The target is a DUF7878 domain-containing protein from Hymenobacter.

Target sequence: MKFLFRITEVNKALLIKYPYAALDGSLTVLIKEVMFFDNEGISLLDFAMCVGKWLKEIATGSFLDFDYSSNEYEENPVLHFSRINNHYYTLHSAWVESYADNILGLGEITHCLRIFLQELDTYMQQEYGVAFSNIPLLTLH

Starting minibinder: MKLSRKQRQRLRKILSEYPSVAPEGSFLIAFIRSEAAGNSPEIIRRLEYLYDRGIRNREFRELIQELKEKAKQ

Predicted starting complex, target first:
Amino acid sequence: MKFLFRITEVNKALLIKYPYAALDGSLTVLIKEVMFFDNEGISLLDFAMCVGKWLKEIATGSFLDFDYSSNEYEENPVLHFSRINNHYYTLHSAWVESYADNILGLGEITHCLRIFLQELDTYMQQEYGVAFSNIPLLTLH
Amino acid sequence: MKLSRKQRQRLRKILSEYPSVAPEGSFLIAFIRSEAAGNSPEIIRRLEYLYDRGIRNREFRELIQELKEKAKQ
């Protein structure tokens, strides 16, 4: 699976103190090269904070559902991984009207989300001179 | 107040057409996304301020009226 992003708007004045509102873009989720989710209007750093927290829980052996819901939208969750067991999850979204079975291995999910975080961090360093390590809400993991 | 995805897309499109109010538009988006998102009267005041400042767009006025009705619920 792949998590792809594209930045559509940045408010550099908000990056450090209000990251959840500073970086707007599109998020694309591919499952075996098939598009599951492709939408704009995503707060990419708000999503990244949610991802970072969940990855920490998984790493400590707490196998929770992943849930990203936005304060901005009525339609939630934006993305949700429902736990079947400690090894397999299903992916859901209130923004997707129909989808095939998407049973996913936890190892693949966590690997692909770590790549997403690394790519977003690198992009921000290159384009804005701001790394995740400069943003308190993203460094507390 | 929360927006539908369509309302959010309309708002973003309108704001992108008026770069002269881009700072105020960005603060509005930040306000909607923040913990203060339940403060519907303040969100409406900010929308009306943007309308008065130069977004004299019929689609924007219609969006403001929709959001005012939503704020009553």
């Amino acid at each position: 699976m792949k998590f792809l992003f594209r930045i559509t708007e940045v408010n550099k004045a908000l990056l450090i103190k209000y990251p959840y509102a500073a970086l707007d873009g599109s998020l694309t989720v591919l499952i075996k090269e098939v598009m599951f989710f492709d939408n704009e209007g995503i707060s990419l750093l708000d999503f990244a904070m949610c991802v970072g927290k969940w990855l920490k829980e998984i790493a400590t052996g707490s196998f929770l559902d992943f849930d990203y819901s936005s304060n901005e939208y009525e339609e939630n969750p934006v993305l949700h991984f429902s736990r079947i067991n400690n090894h397999y999850y299903t992916l859901h979204s209130a923004w997707v009207e129909s989808y095939a079975d998407n049973i996913l291995g936890l190892g693949e999910i966590t690997h692909c989300l770590r790549i997403f975080l690394q790519e977003l961090d690198t992009y921000m360093q290159q384009e804005y001179g701001v790394a995740f390590s400069n943003i308190p809400l993203l460094t507390l993991h | 107040m929360k927006l539908s995805r369509k309302q959010r897309q309309r708002l973003r499109k309108i704001l992108s057409e008026y770069p002269s109010v881009a700072p105020e538009g960005s603060f509005l988006i930040a306000f909607i996304r923040s913990e203060a998102a339940g403060n519907s009267p303040e969100i409406i005041r900010r929308l009306e301020y943007l309308y008065d400042r130069g977004i004299r767009n019929r689609e924007f006025r219609e969006l403001i009226q929709e959001l005012k009705e939503k704020a009553k619920q």

All structures and binding effects described here were computed, and none were measured.

Lys2→Glu + Arg5→Tyr was predicted to impair binding severely, leaving no reliable pose. The binder's loop residue Lys2 had rested on target residues Asn71 to Glu74, while Arg5, in helix 1, hydrogen-bonded to target Asn39 and Glu75. Both swaps removed positive charge beside an acidic loop, a plausible cause of the loss.

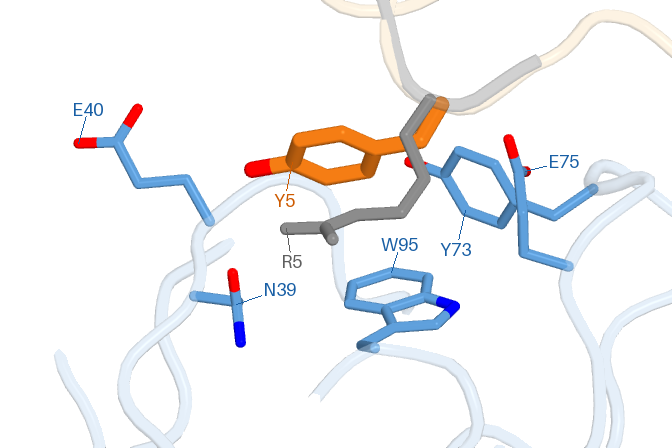
Arg5→Tyr, overlaid on the earlier pose near target Asn39, Glu75 and Trp95, with the old side chain gray, the new one orange and target residues blue. Dashes in these pictures mark polar contacts in a single prediction; the text counts only contacts that most of the models share.

Lys2→Arg + Phe27→Tyr + Ile32→Val was predicted to impair binding greatly, and its placement was uncertain. In the binder's helix 2, Ile32 had leaned on target Glu72 and Phe27 had grazed target Leu14. These contacts do not explain why such conservative swaps cost so much.

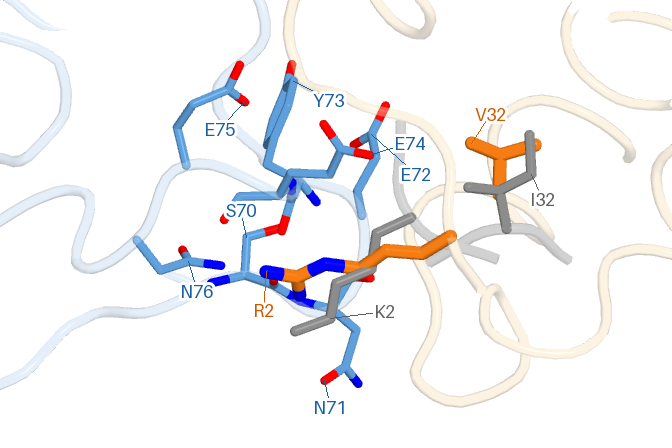
Lys2→Arg and Ile32→Val, overlaid on the earlier pose beside target Ser70 to Asn76.

Ser4→Thr + Arg8→Ser was predicted to improve binding greatly and became the working design. Binder position 4 stayed peripheral. Arg8 had formed salt bridges with target Asp24 and Glu72; the smaller serine hydrogen-bonded to Glu72 and still touched Tyr73. Binder Arg12 traded its bridge to target Glu9 for one to Glu72, and binder Arg33 reached the target's Tyr20 backbone. Perhaps removing Arg8 relieved crowding among the arginines, though neither swap was tested alone.

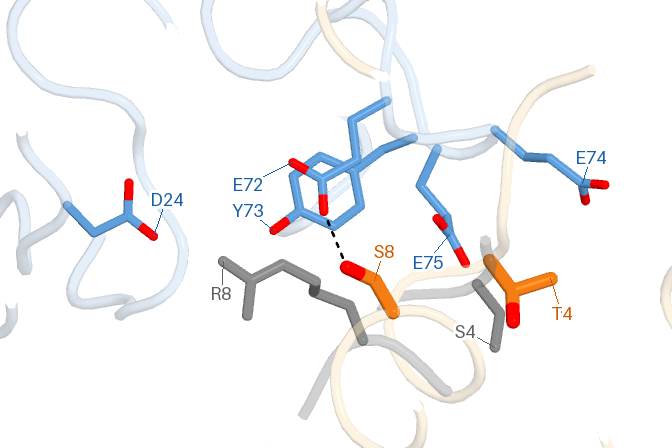
Arg8→Ser and Ser4→Thr with target Asp24 and Glu72 to Glu75.

For Arg12→Ile + Phe27→Leu + Ala30→Leu + Arg33→Glu, the prediction was badly impaired binding, with no dependable pose. Binder Arg12 and Arg33 had both paired with target Asp24 and Glu72. Making one hydrophobic and the other acidic probably mattered more than the swaps at the lightly engaged positions 27 and 30.

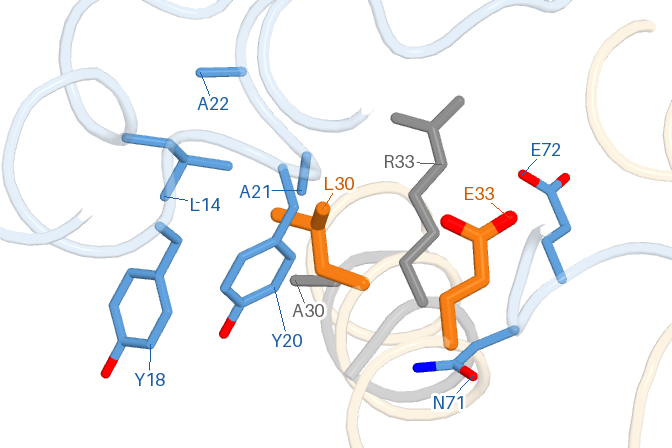
Arg33→Glu and Ala30→Leu, overlaid on the earlier pose near target Tyr20, Ala21 and Glu72.

Arg33→Lys + Glu35→Ser + Ala37→Tyr left predicted binding essentially unchanged and was not kept. The binder's new lysine lost target Tyr20 and the Glu72 salt bridge, but kept the bridge to Asp24 and hydrogen-bonded to Ser43, suggesting that another long, positive side chain could serve. Binder positions 35 and 37 made little or no contact.

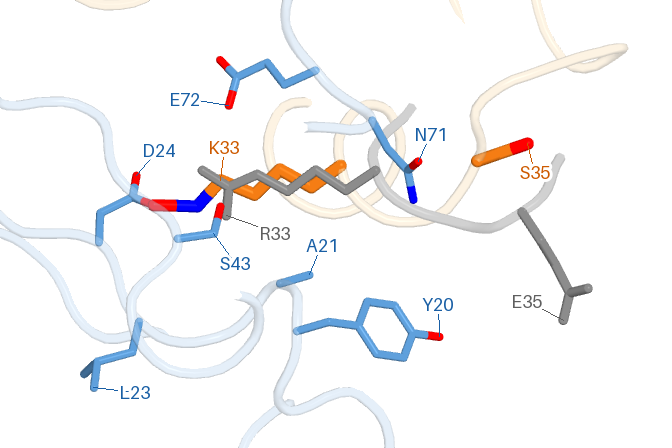
Arg33→Lys and Glu35→Ser with target Tyr20, Asp24, Ser43 and Glu72.

Ser8→Asp + Arg33→Val was predicted to impair binding sharply and gave no convincing complex. Aspartate put a negative charge where binder Ser8 had hydrogen-bonded to target Glu72, and valine could not replace the salt bridges of binder Arg33. Either could have been responsible.

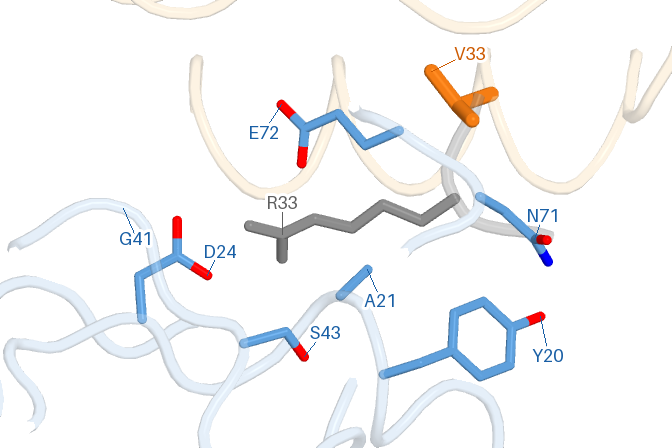
Arg33→Val, overlaid on the earlier pose near target Tyr20, Asp24 and Glu72.

Lys2→Arg + Ser16→Arg + Ser26→Thr + Ser34→Glu was predicted to improve binding and became the working design. Arg16, at a previously idle spot in the binder's helix 1, formed salt bridges with target Asp24 and Glu40. In helix 2, Thr26 hydrogen-bonded to target Asn11 and settled against Leu14, Ala21 and Ala22, as suits a side chain with both a hydroxyl and a methyl group. Binder Glu34 hydrogen-bonded to target Tyr20, while Arg2 stayed on the acidic loop but lost lysine's bond to target Ser70. Binder Arg33 now paired with target Asp46. The broader interface plausibly explains the gain, with no single swap isolated.

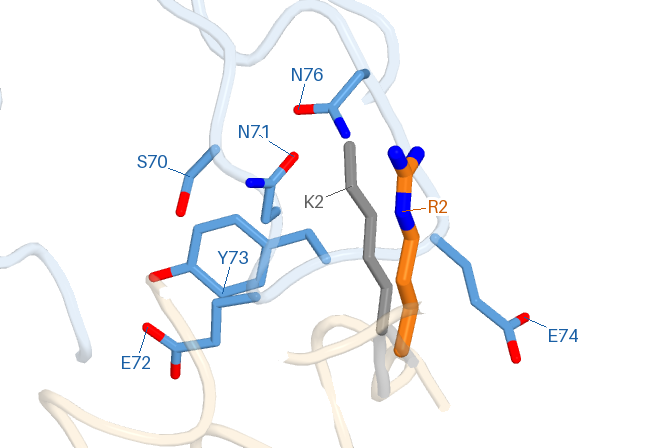
Lys2→Arg beside target Ser70 to Glu74 and Asn76.

Leu3→Asn + Arg5→Leu + Arg12→Lys + Arg33→Ser was predicted to impair binding heavily, with no settled pose. Binder Leu3 had made backbone hydrogen bonds to target Glu72 and Glu74, and positions 5 and 33 both lost their charge. Binder Arg12 had engaged target Asp24, Glu72, Gly41 and Ser43, a network that lysine's single amino group would probably struggle to hold.

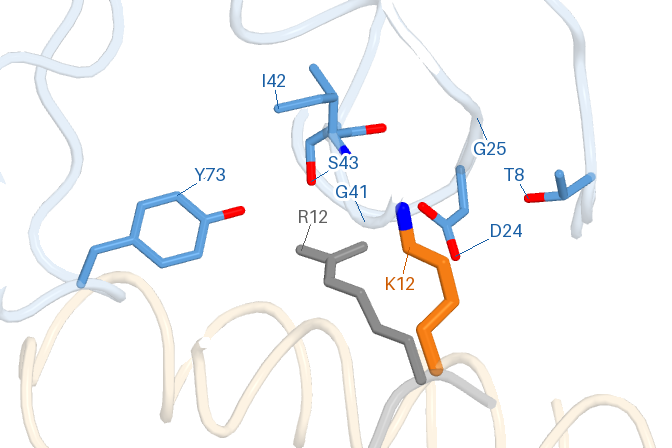
Arg12→Lys, overlaid on the earlier pose near target Asp24, Gly41 and Ser43.

With Arg2→Met + Arg33→Pro, predicted binding was again greatly impaired and the pose unresolved. Binder position 2 lost its charge beside target Glu74, but proline seems the likelier culprit, since it removed the bridge to target Asp46 and could distort helix 2.

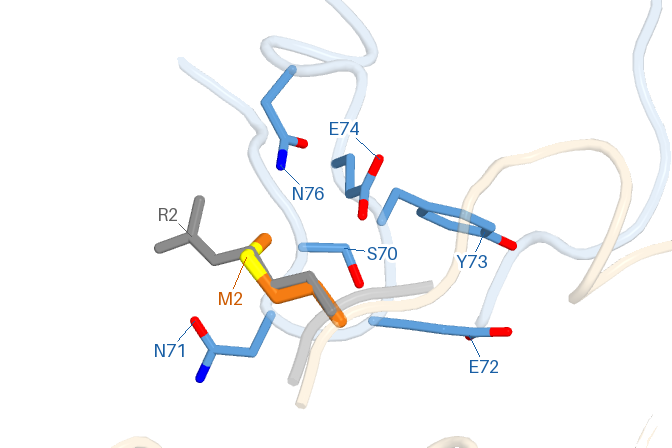
Arg2→Met beside target Ser70 to Glu74 and Asn76.

Gly25→Arg + Ala36→Gly + Ala37→Gly was predicted to improve binding and was carried forward as the working design. Where glycine had made no lasting contact, Arg25 reached from the binder's helix 2 to form a salt bridge with target Glu9. The new loop glycines hardly met the target, and binder Arg16 lost its bridges to target Asp24 and Glu40. The new ion pair is the most visible explanation, although a more flexible loop may have contributed.

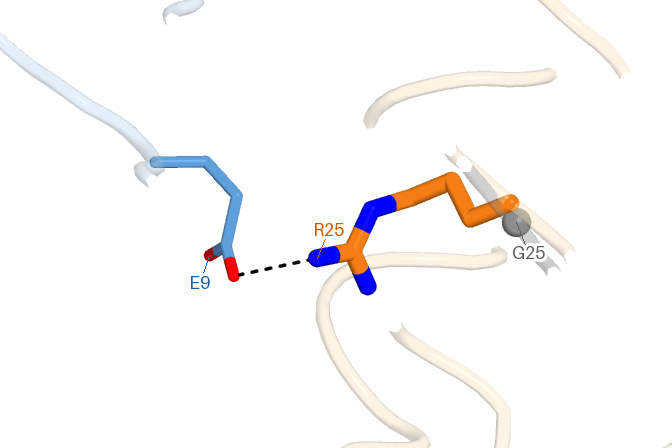
Gly25→Arg with target Glu9.

Thr4→Arg + Arg12→Tyr + Gly37→His was predicted to impair binding severely and could not be placed reliably. Binder positions 4 and 37 had contributed little contact, so suspicion falls on Tyr12, a bulky neutral ring unable to pair with target Asp24 and Glu72.

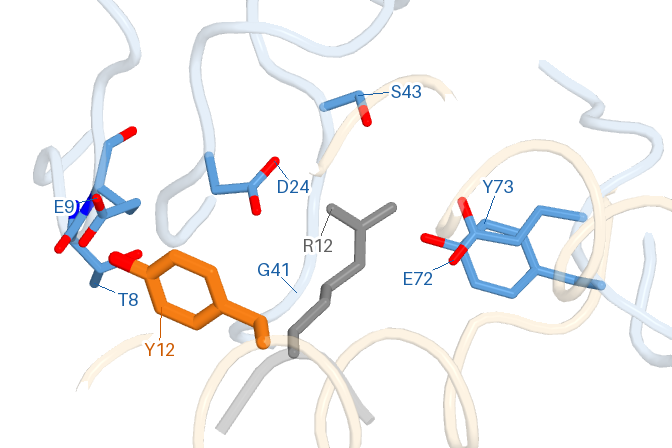
Arg12→Tyr, overlaid on the earlier pose near target Asp24, Gly41, Ser43 and Glu72.

Thr26→Ser + Glu34→Asp + Lys70→Met was predicted to impair binding greatly. Without the methyl group, binder Ser26 lost target Leu14 and Ala22, though it hydrogen-bonded to the Ala21 backbone. The shorter Asp34 scarcely reached target Tyr20, and Met70, in the binder's helix 4, gave up the salt bridge to target Glu74. Binder Ile29 also left target Ala21. These small losses may have added up.

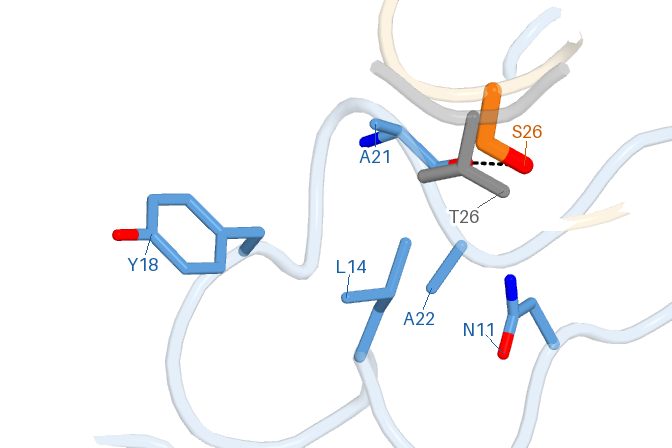
Thr26→Ser with target Asn11, Leu14, Ala21 and Ala22.

Leu3→Lys + Arg5→Leu + Pro23→Val + Arg33→Leu was predicted to impair binding drastically, leaving the pose in doubt. Leucines could supply neither the side-chain hydrogen bonds of binder Arg5 to target Asn39 and Trp95 nor the bridge from binder Arg33 to target Asp46. The swaps at the backbone-paired Leu3 and the peripheral Pro23 could not be judged separately.

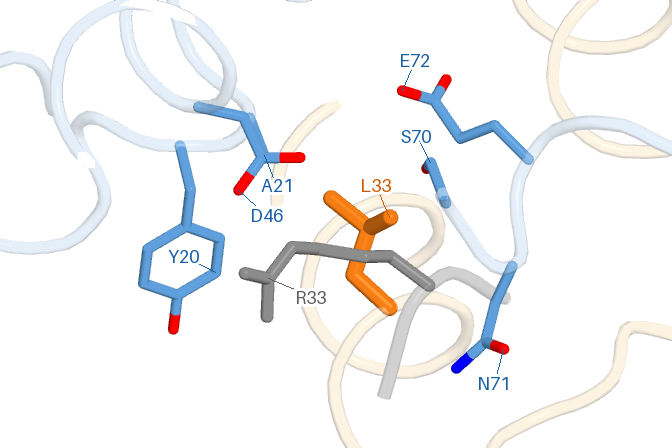
Arg33→Leu with target Tyr20, Asp46 and Asn71.

Arg2→Met + Ser8→Asn + Arg33→Gly gave a large predicted impairment of binding. Binder Met2 still lay on the acidic loop but lost the hydrogen bond to target Asn71. Asn8 bonded to the target's Glu72 backbone, while binder Leu3 lost its own bond there. Gly33 kept only a backbone bond to target Asn71, abandoning Tyr20 and Asp46. The binder appears to have loosened at both its N-terminus and helix 2.

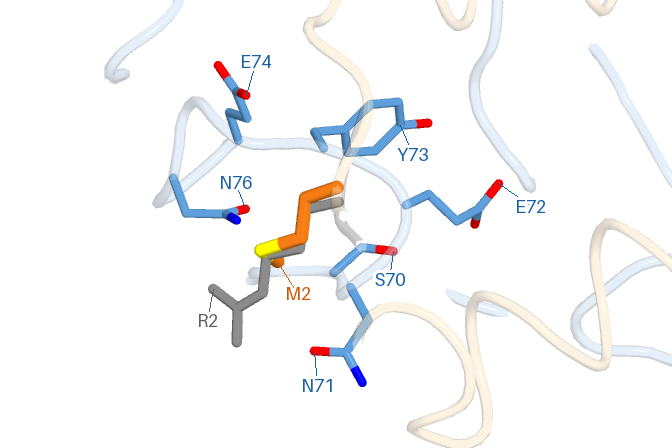
Arg2→Met with target Asn71, Tyr73 and Glu74.

Gln9→Arg + Ala30→Leu was predicted to impair binding strongly. Binder Gln9 had hydrogen-bonded to the target's Glu40 backbone, whereas arginine found no stable partner, even on this acidic surface. Leu30 added contact with target Tyr18, and binder Arg5 and Ser8 gained contacts with the acidic loop. However, binder Arg12 lost its bonds to target Gly41 and Ser43, and Thr26 left target Ala22. One or both larger side chains may have shifted the binder.

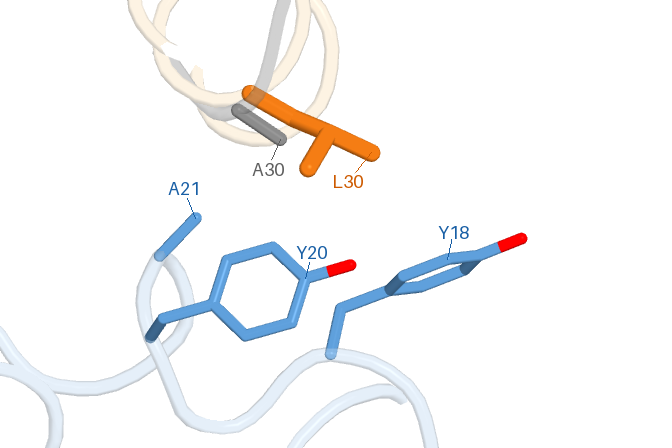
Ala30→Leu with target Tyr18, Tyr20 and Ala21.

Phe27→Leu + Glu35→Gln made no appreciable difference to predicted binding, so the working design stayed. Binder Leu27 covered target Leu14 and Tyr18 as phenylalanine had, suggesting that this patch did not require a ring. Binder position 35 remained out of contact.

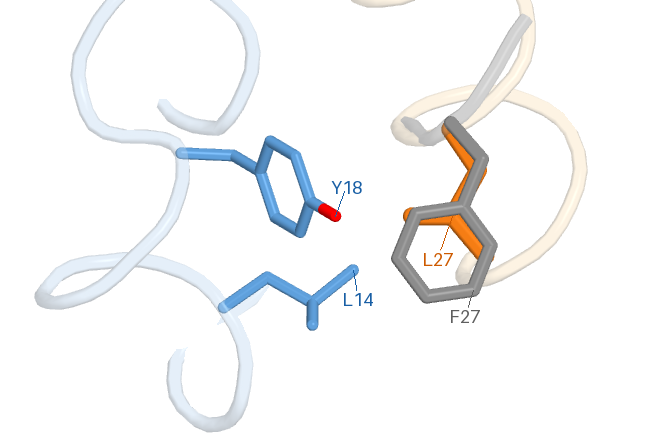
Phe27→Leu with target Leu14 and Tyr18.

Thr4→Ile + Arg16→Glu + Phe27→Trp + Glu34→Ala was predicted to impair binding severely, with no trustworthy pose. Binder Glu16 brought negative charge near target Glu9, Trp27 may have been too large for target Leu14 and Tyr18, and Ala34 could not hydrogen-bond to target Tyr20. Binder position 4 had been marginal.

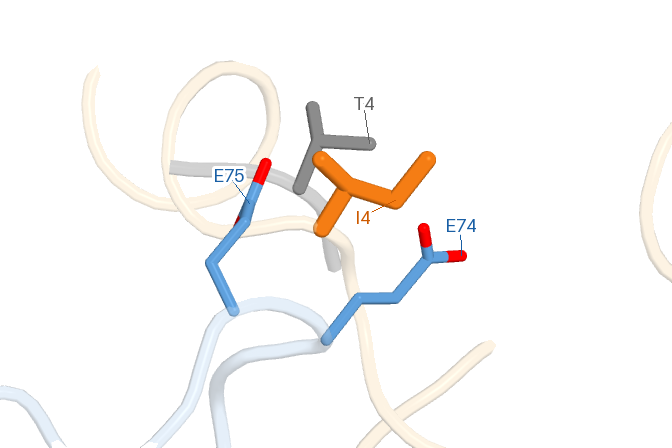
Thr4→Ile, overlaid on the earlier pose near target Glu74 and Glu75.

The best design overall was the one completed by Gly25→Arg + Ala36→Gly + Ala37→Gly, which also retained Arg2, Thr4, Ser8, Arg16, Thr26 and Glu34. It was predicted to bind far better than the start, with a confidently modelled interface.

Final minibinder: MRLTRKQSQRLRKILREYPSVAPERTFLIAFIREEGGGNSPEIIRRLEYLYDRGIRNREFRELIQELKEKAKQ

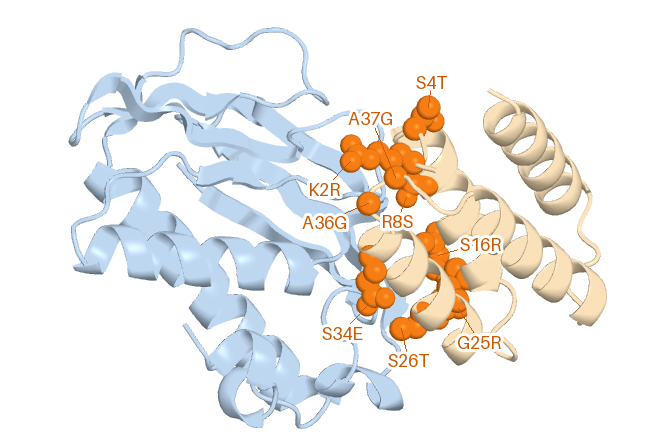
The final complex, with the target pale blue, the binder pale orange and side chains that differ from the start as orange spheres.

The predictions favor well-placed positive charge against this acidic target, though combined swaps make each position's role an inference. Binder Arg12 paired with target Asp24 and Glu72, Arg33 with Asp46, Arg25 with Glu9 and Lys70 with Glu74, while Arg5 hydrogen-bonded to Asn39 and Trp95. The binder's N-terminus followed the target's acidic loop, with a basic residue at position 2, backbone pairing at Leu3 and a small, neutral serine at 8. Binder Gln9 suited the target's Glu40 backbone.

Along binder helix 2, the models favor threonine at 26, phenylalanine or leucine at 27 and probably a small residue at 30, facing the target patch from Leu14 to Ala22. Glutamate at 34 had the reach for target Tyr20, and binder position 35 tolerated change. The predictions argue against replacing Arg5 or Arg12, putting anything but arginine or lysine at 33, placing acidic residues opposite the target's carboxylates, or adding arginine where it has no partner.